# A minibinder on the helical face of a FadR/GntR regulator

The surface covered here was a mostly helical patch, greasy along its middle and charged at its edges, on a FadR/GntR family transcriptional regulator from Sulfitobacter indolifex. An 86-residue minibinder lay across it, chiefly using its first and fourth helices.

The target sequence: MTSTERRRLLKQTIVARRGVEIMIAELAVAEATDAALDGVESYLKHADSDLVRTKLAHAIDLEFEKKVAWATGNPYVAALQDEAHRYFRAVWEAEKIMPHSADVRSAQHWEILASLRARDSKRAVELMTAHLDAQGLGNNPSN

The starting binder: SFSRRTQRYLFKAARALLALLAPHDEDNPERARRIRELAERIRRALPSGDIDYRSIAEAVIDVLEDSPSPFARALVRLLREFLKEE

Folding the sequences together gives this model.
Amino acid sequence: MTSTERRRLLKQTIVARRGVEIMIAELAVAEATDAALDGVESYLKHADSDLVRTKLAHAIDLEFEKKVAWATGNPYVAALQDEAHRYFRAVWEAEKIMPHSADVRSAQHWEILASLRARDSKRAVELMTAHLDAQGLGNNPSN
Amino acid sequence: SFSRRTQRYLFKAARALLALLAPHDEDNPERARRIRELAERIRRALPSGDIDYRSIAEAVIDVLEDSPSPFARALVRLLREFLKEE
Repeated sequence: MTSTERRRLLKQTIVARRGVEIMIAELAVAEATDAALDGVESYLKHADSDLVRTKLAHAIDLEFEKKVAWATGNPYVAALQDEAHRYFRAVWEAEKIMPHSADVRSAQHWEILASLRARDSKRAVELMTAHLDAQGLGNNPSN
Repeated sequence: SFSRRTQRYLFKAARALLALLAPHDEDNPERARRIRELAERIRRALPSGDIDYRSIAEAVIDVLEDSPSPFARALVRLLREFLKEE
């Protein structure tokens, strides 16, 4: 695979994952119960602990997005996301993409959760889009 | 339980997924061609807002249901869920 072909595949994968995650955010606004969102919150509190944060500082971490997908209560949405994550992780590792710091990602995750609790579809979509764009920025921006 | 807003995002995602799947369908050039045609059909239909989502979902399922790709199978399952709600 040439460098040009690899960059094209990365862009396609980022766009595909963005589409899936934005759909999931919209569905979570509509369908996630407050109790399911408590589960997302519990994950974020756990992830913010000093020990877990240190483990995540230099690793690909898609667990927040998984918790949001499961909070929708729709197993087909979760299954589709899982496949999208497999493609994205493989390309991300091959391209050696450097994610934002764990602190920046945590702040973004908390803002997204707040928008889900507020049932603010427009805000949730905006925040998820910004979060995913930040993850996709390597040497060649995905736009 | 797919609102109209959710349907639009579902089909934006479906188009992007189809564009990803077509290059990886090396063993079935006819399916790859049909996948690209469906992605283009969705691309043209989304801006109008007057989209026959059921017809598009059925076409995508028809093309992908025999695909060995776990990714294609997951998309088919989600689209079948959509059709049950419509």

Every structure and binding effect was computed, with nothing measured at the bench. A script chose the swaps, building each variant on the current lead, the best design up to then. Swapped residues always belonged to the binder, and the partners they touched to the target.

## Helix 1 and the aromatic contact on helix 4

We begin with asparagine in place of Thr6, glutamate in place of Ala19 and tyrosine in place of Phe71. The threonine had grazed Glu26 and Leu27, and the alanine Gln12, while the phenylalanine rested against Leu80, Glu83, Ala84 and Tyr87. Our model estimated that binding hardly changed. The binder sat differently, however, with Asn6 on Tyr76, Tyr71 on the target's Ala16 and Ala84, and Glu19 without a lasting partner. One arrangement had apparently been traded for a comparable one.

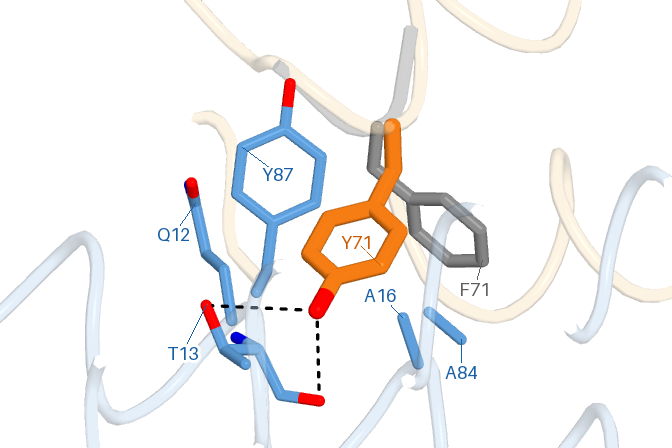
Tyrosine (orange) in place of Phe71 (gray, old binder overlaid on the new pose), with target Ala16, Ala84 and Tyr87 in blue. Only one of the repeated predictions is pictured each time, with dashes for its possible hydrogen bonds; the text follows the consensus of the predictions, so the two can differ.

Next came histidine in place of Arg5, tyrosine in place of Ala13 and glutamate in place of Phe71. Arg5 had formed a salt bridge with Glu26 and a hydrogen bond with Ser121, and Ala13 had nestled against Gly19 and Val20. This variant's predicted grip was looser than before, and it could not be placed reliably. A lost salt bridge, a crowded ring or an acid near Glu83 could each have contributed.

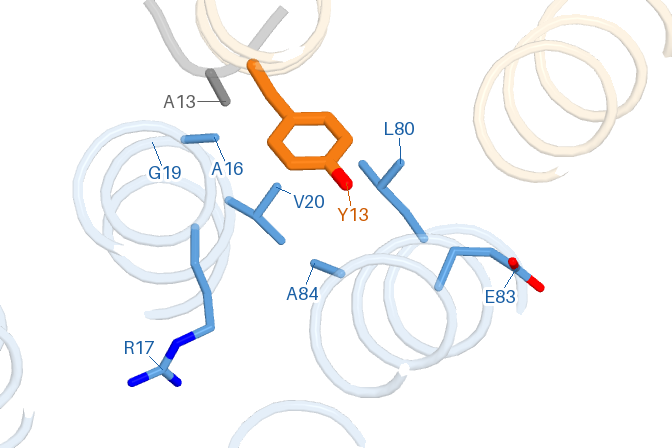
Tyrosine in place of Ala13, near target Gly19, Val20 and Leu80.

Another variant had histidine in place of Ala13, isoleucine in place of Leu17 and valine in place of Phe71. Besides the two sites just seen, this involved a leucine touching Val20 and Leu80. Against the current lead, it was predicted to be a poorer binder, with no dependable pose. Isoleucine and valine branch close to the backbone, and perhaps could not reach as their predecessors had.

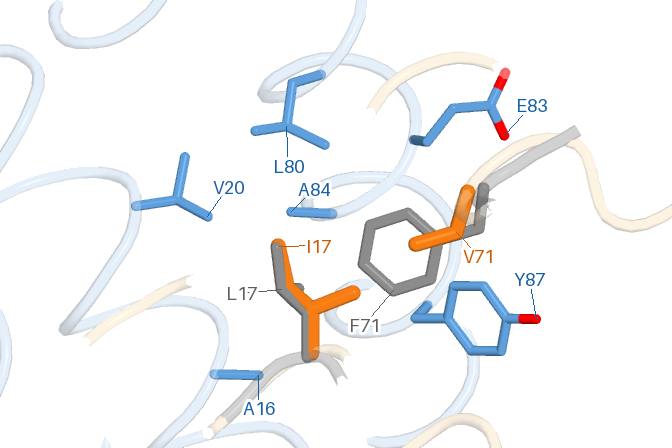
Valine in place of Phe71 and isoleucine in place of Leu17, overlaid on the earlier pose near target Val20, Leu80 and Tyr87.

## The surface around Leu80

Then we had valine in place of Leu17, tyrosine in place of Leu75 and lysine in place of Leu78. Leu17 had spanned Val20 and Leu80, Leu75 had brushed Leu80, and Leu78 had lain against Met23, Tyr76 and Val77. Relative to the current lead, the modelled interaction was weaker, and the pose uncertain. Burying a lysine among nonpolar groups is costly, which offers one possible explanation.

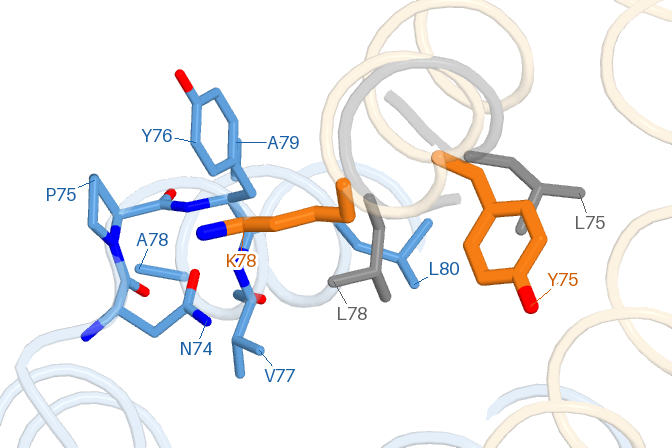
Lysine in place of Leu78 and tyrosine in place of Leu75, overlaid on the earlier pose by target Tyr76, Val77 and Leu80.

## The two ends of helix 1

Consider leucine in place of Phe2, which had skimmed Asn74, and isoleucine in place of Leu20, which had leaned on Tyr87. Our model estimated that the pair left binding about where it was. The pose changed, bringing Leu2 to Tyr76 and Ile20 to the target's Val15, Ala16 and Gly19. The new nonpolar contacts presumably offset those given up.

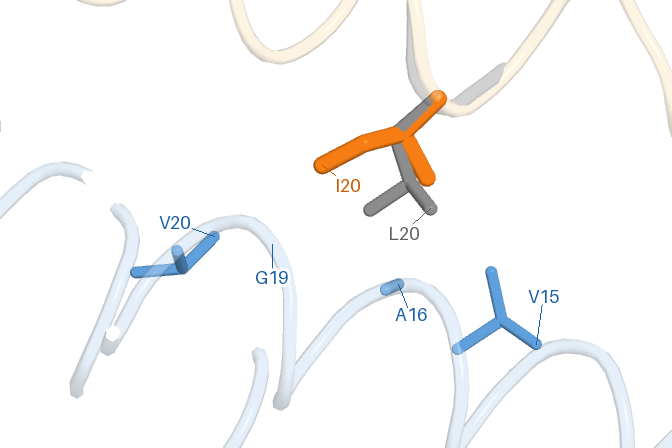
Isoleucine in place of Leu20, with the old binder overlaid on the new pose, beside target Val15, Ala16 and Gly19.

## The middle of the patch and its borders

The following variant carried valine in place of Leu17 and alanine in place of Phe71, residues that had both touched Leu80 and between them reached from Val20 to Tyr87. Its computed grip was looser than before. No trustworthy pose emerged, plausibly because the shortened side chains left a gap.

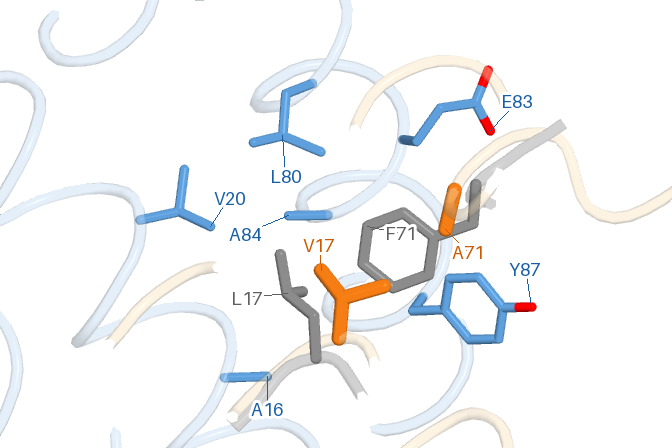
Alanine in place of Phe71 and valine in place of Leu17, overlaid on the earlier pose near target Val20, Leu80 and Ala84.

Valine in place of Arg5 came with alanine in place of Leu78. The arginine had held Glu26 and Ser121, and the leucine had covered Met23, Tyr76 and Val77. This was predicted to make a poorer binder than the current lead, and its placement was unresolved. Valine cannot form a salt bridge and alanine buries little surface, so either might have mattered.

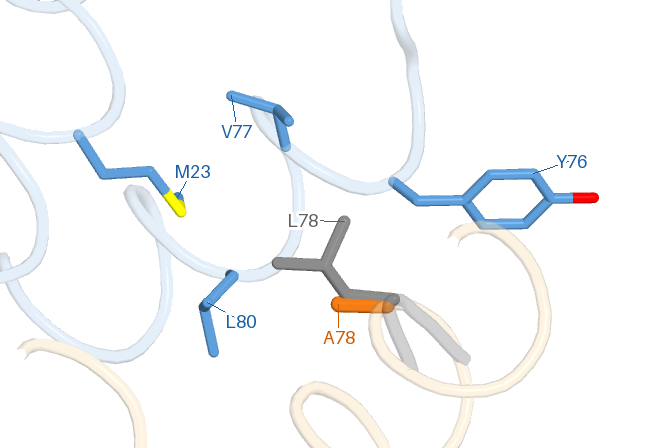
Alanine in place of Leu78, overlaid on the earlier pose by target Met23, Tyr76 and Val77.

Now take tryptophan in place of Phe2, lightly touching Asn74, and tyrosine in place of Phe71, beside Ala84 and Tyr87. Relative to the current lead, the predicted interaction was weaker, without a convincing pose. Tyr71 had been tolerated earlier, though with other swaps and another pose, so neither ring could be singled out.

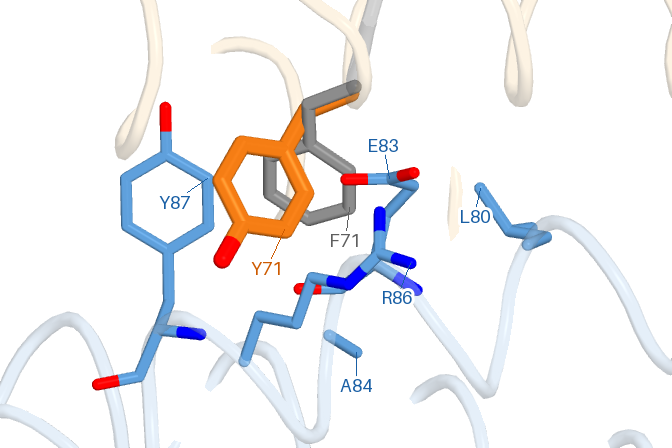
Tyrosine in place of Phe71, overlaid on the earlier pose among target Leu80, Glu83, Ala84 and Tyr87.

Glutamine in place of Leu10 was paired with aspartate in place of the binder's Ala16. The leucine had touched Met23, and the alanine the target's Val15 and Ala16. Our model estimated that the swaps diminished binding, and it found no secure placement. Both probably set polar groups against a surface with little to replace their hydrogen bonds to water.

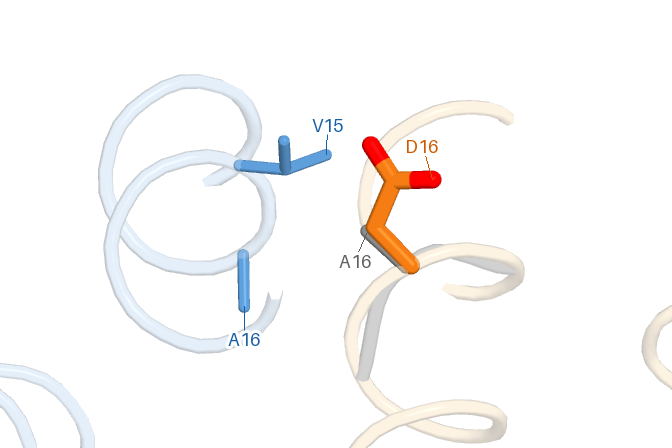
Aspartate in place of binder Ala16, overlaid on the earlier pose opposite target Val15 and Ala16.

## The polar rim

At the rim came aspartate in place of Ala19 and arginine in place of Pro70. The old residues had only brushed Gln12 and Glu83, respectively. The variant's predicted grip was far tighter than before, and it became the current lead.

Arg70 formed a salt bridge with Glu83, although it also lay against the similarly charged Arg86. Asp19 made a hydrogen bond with Gln12 involving the backbone. The new charge pair was an appealing explanation, but the two swaps were not tested separately.

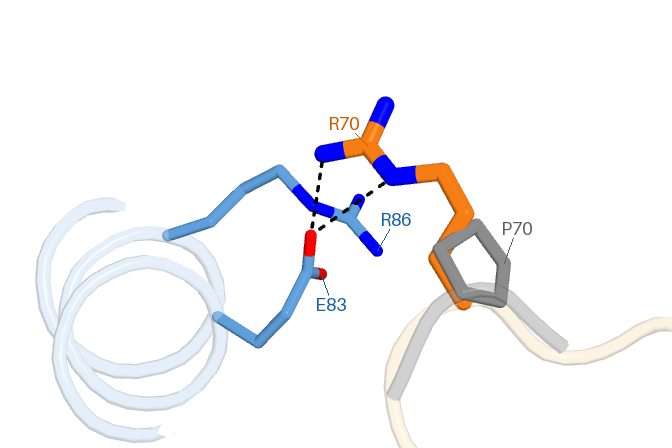
Arginine in place of Pro70, with target Glu83 and Arg86.

On that background came leucine in place of Phe2, glutamate in place of Tyr9 and methionine in place of Phe71. In the current lead, Phe2 touched Leu27, Tyr9 covered Ile22, Met23, Glu26 and Val125, and Phe71 met Glu83, Ala84 and Tyr87. The result was predicted to be a far better binder, and took over as the current lead.

Met71 kept the ring's partners, Leu2 only grazed Leu27, and Glu9 retained Met23 and Glu26. Elsewhere, the binder's Thr6 settled against Glu26 and its Leu75 against Leu80, while Arg70 eased off Arg86. Shedding bulky rings may have let the helices seat better, though the contacts did not explain why an acid was acceptable beside Glu26.

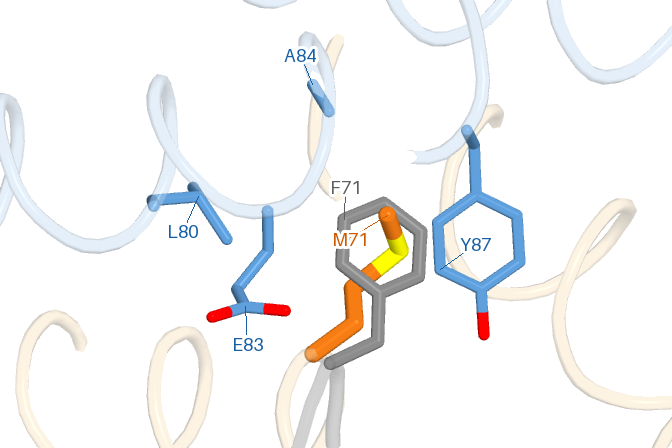
Methionine in place of Phe71, among target Leu80, Glu83, Ala84 and Tyr87.

## Along helix 4

Next were phenylalanine in place of Leu78, now touching Tyr76 and Val77, and glutamine in place of Glu81, which hydrogen-bonded to Tyr76. Relative to the current lead, the computed interaction was neither clearly stronger nor weaker, so neither swap was kept. Phe78 additionally reached Met23 and Leu80, while Gln81 touched Tyr76 without the hydrogen bond. The binder's Leu2 gained contacts, but its Arg5 lost the Glu26 salt bridge. Gains and losses seemed to cancel.

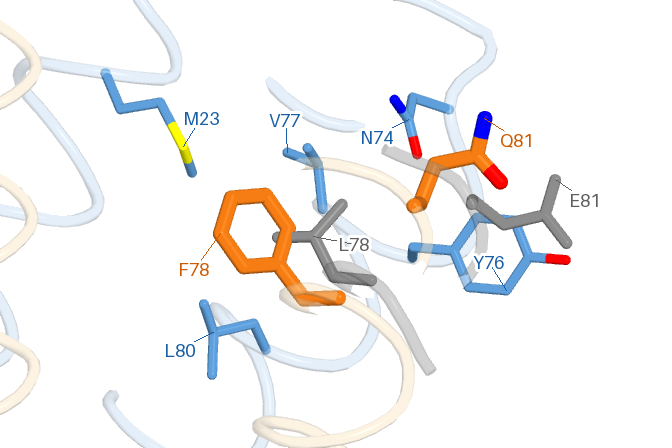
Phenylalanine in place of Leu78 and glutamine in place of Glu81, near target Met23, Tyr76, Val77 and Leu80.

Another variant combined alanine in place of Asp19, histidine in place of Met71 and leucine in place of Ala74. Asp19 by now only skimmed Gln12, Met71 met Glu83, Ala84 and Tyr87, and Ala74 faced Leu80. Our model estimated that binding fell sharply.

The pose shifted, with Ala19 grazing Arg8 and Gln12, and Leu74 reaching Ala79 as well as Leu80. His71 hydrogen-bonded to Glu83 and Tyr87 but left Ala84. Added bulk or polarity may have unseated helix 4. Arg5's salt bridge vanished too, but the preceding variant had absorbed that loss.

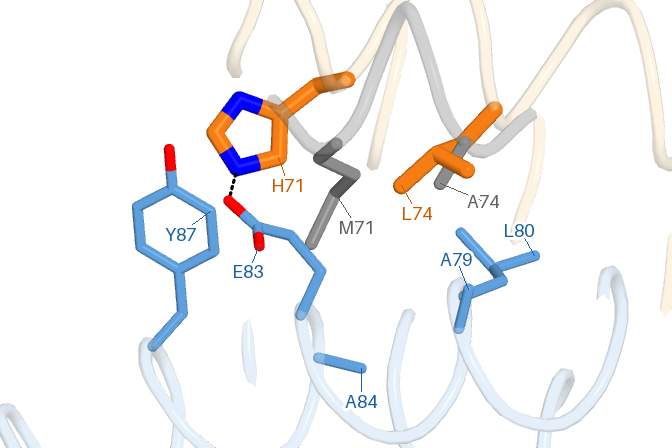
Histidine in place of Met71 and leucine in place of Ala74, by target Ala79, Leu80, Glu83 and Tyr87.

Then came phenylalanine in place of Leu20 and tryptophan in place of Leu75. Leu20 had fitted among the target's Gln12, Thr13, Ala16 and Tyr87, and Leu75 against Leu80. The modelled grip was looser than before. Phe20 kept only Tyr87 while picking up Leu9, Trp75 found no new partner, and Arg5 again left Glu26. The rigid rings perhaps matched these sites less well.

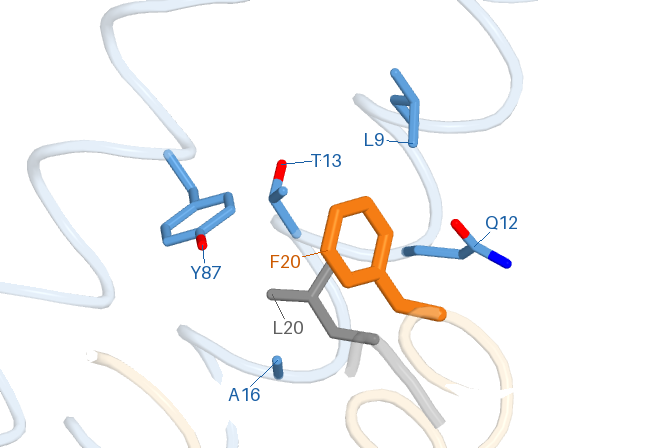
Phenylalanine in place of Leu20, near target Leu9, Gln12, Thr13, Ala16 and Tyr87.

## The inward face of helix 1

Here we had alanine in place of Thr6, arginine in place of Leu10 and glutamate in place of Ala13. The originals had touched Glu26 and Leu27, Met23, and Gly19 and Val20, respectively. Against the current lead, this was predicted to be a far poorer binder, with no credible pose. Forcing charges onto a nonpolar stretch was a likely cause.

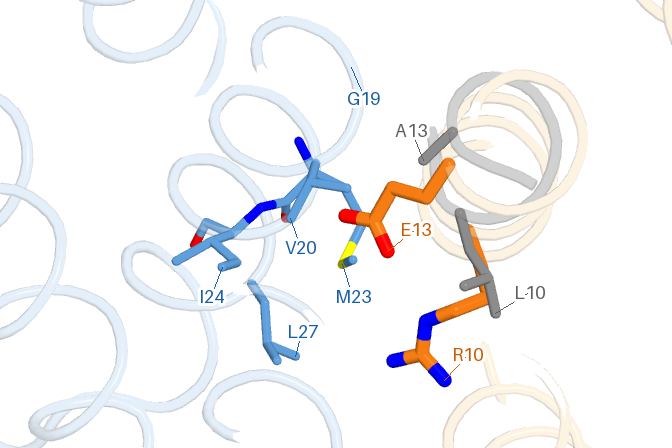
Glutamate in place of Ala13 and arginine in place of Leu10, overlaid on the earlier pose by target Gly19, Val20 and Met23.

Serine in place of Ala13 came with phenylalanine in place of Arg77 and lysine in place of Glu81. The alanine had sat on Gly19 and Val20, and the other two on Tyr76. Relative to the current lead, the predicted interaction was much weaker.

Ser13 hydrogen-bonded to the backbone of the target's Ala16 but gave up Val20. Phe77 stayed on Tyr76, Lys81 had no steady partner, and Arg5's salt bridge was absent. Even a small hydroxyl may have been unwelcome at position 13, though losing Glu81's contact could also have counted.

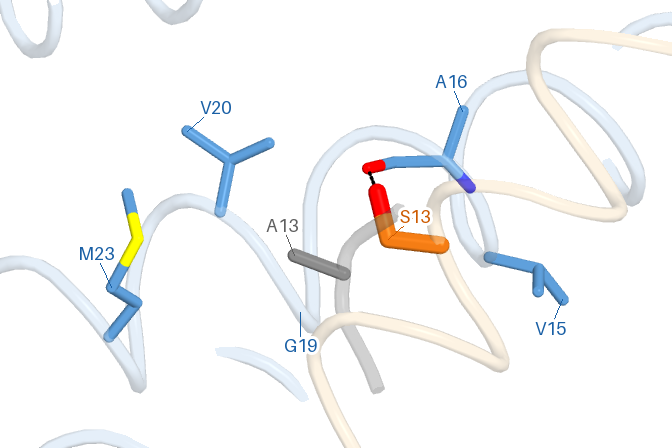
Serine in place of Ala13, opposite target Ala16, Gly19 and Val20.

We turn to tyrosine in place of Glu9, phenylalanine in place of Ala16 and phenylalanine in place of Leu17. Glu9 had touched Met23 and Glu26, the alanine the target's Val15 and Ala16, and Leu17 Val20 and Leu80. Our model estimated that these swaps greatly diminished binding.

Tyr9 lay on Ile22 and Met23, Phe16 kept the alanine's partners, and Phe17 added Ala84. Meanwhile the binder's Leu20 lost Gln12 and its Met71 lost Ala84, suggesting that the rings displaced useful neighbours.

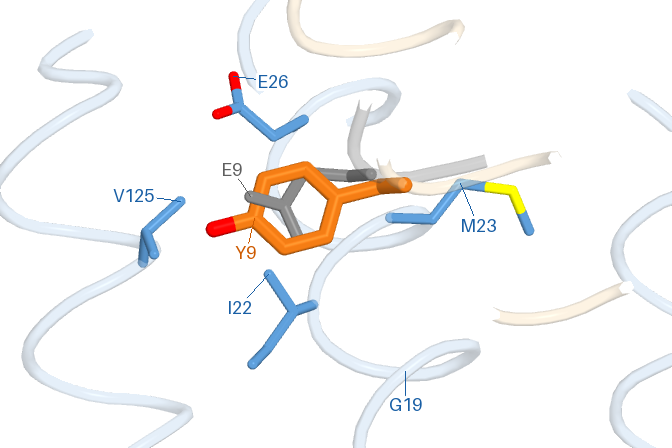
Tyrosine in place of Glu9, near target Ile22, Met23, Glu26 and Val125.

## What this surface asked of a binder

The best design carried Leu2, Glu9, Asp19, Arg70 and Met71. It had a confidently modelled interface and was predicted to bind far better than the start.

Its sequence: SLSRRTQRELFKAARALLDLLAPHDEDNPERARRIRELAERIRRALPSGDIDYRSIAEAVIDVLEDSPSRMARALVRLLREFLKEE

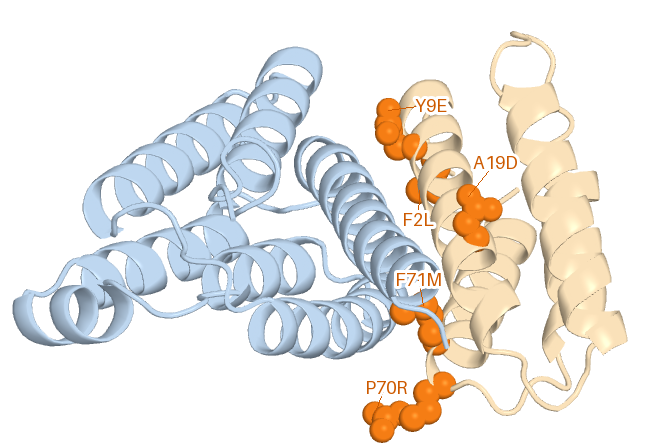
The final complex, target pale blue and binder pale orange, with side chains that differ from the start as orange spheres.

Since swaps always came in groups, these preferences remain inferences. On the binder's first helix, the predictions favored alanines at 13 and 16, facing the target's Val15 to Val20, and leucines at 10, 17 and 20. On the fourth, they favored flexible methionine at 71 against Ala84 and Tyr87, alanine at 74 and leucine at 75 over Leu80, and leucine or phenylalanine at 78 by Tyr76 and Val77.

At the edges, they favored arginine at binder position 70 for Glu83, and retained Arg5 for Glu26 and Glu81 for Tyr76. They disfavored polar or charged groups at binder positions 10, 13 and 16, shortened side chains at 17, 71 and 78, and added rings along the inward face of helix 1.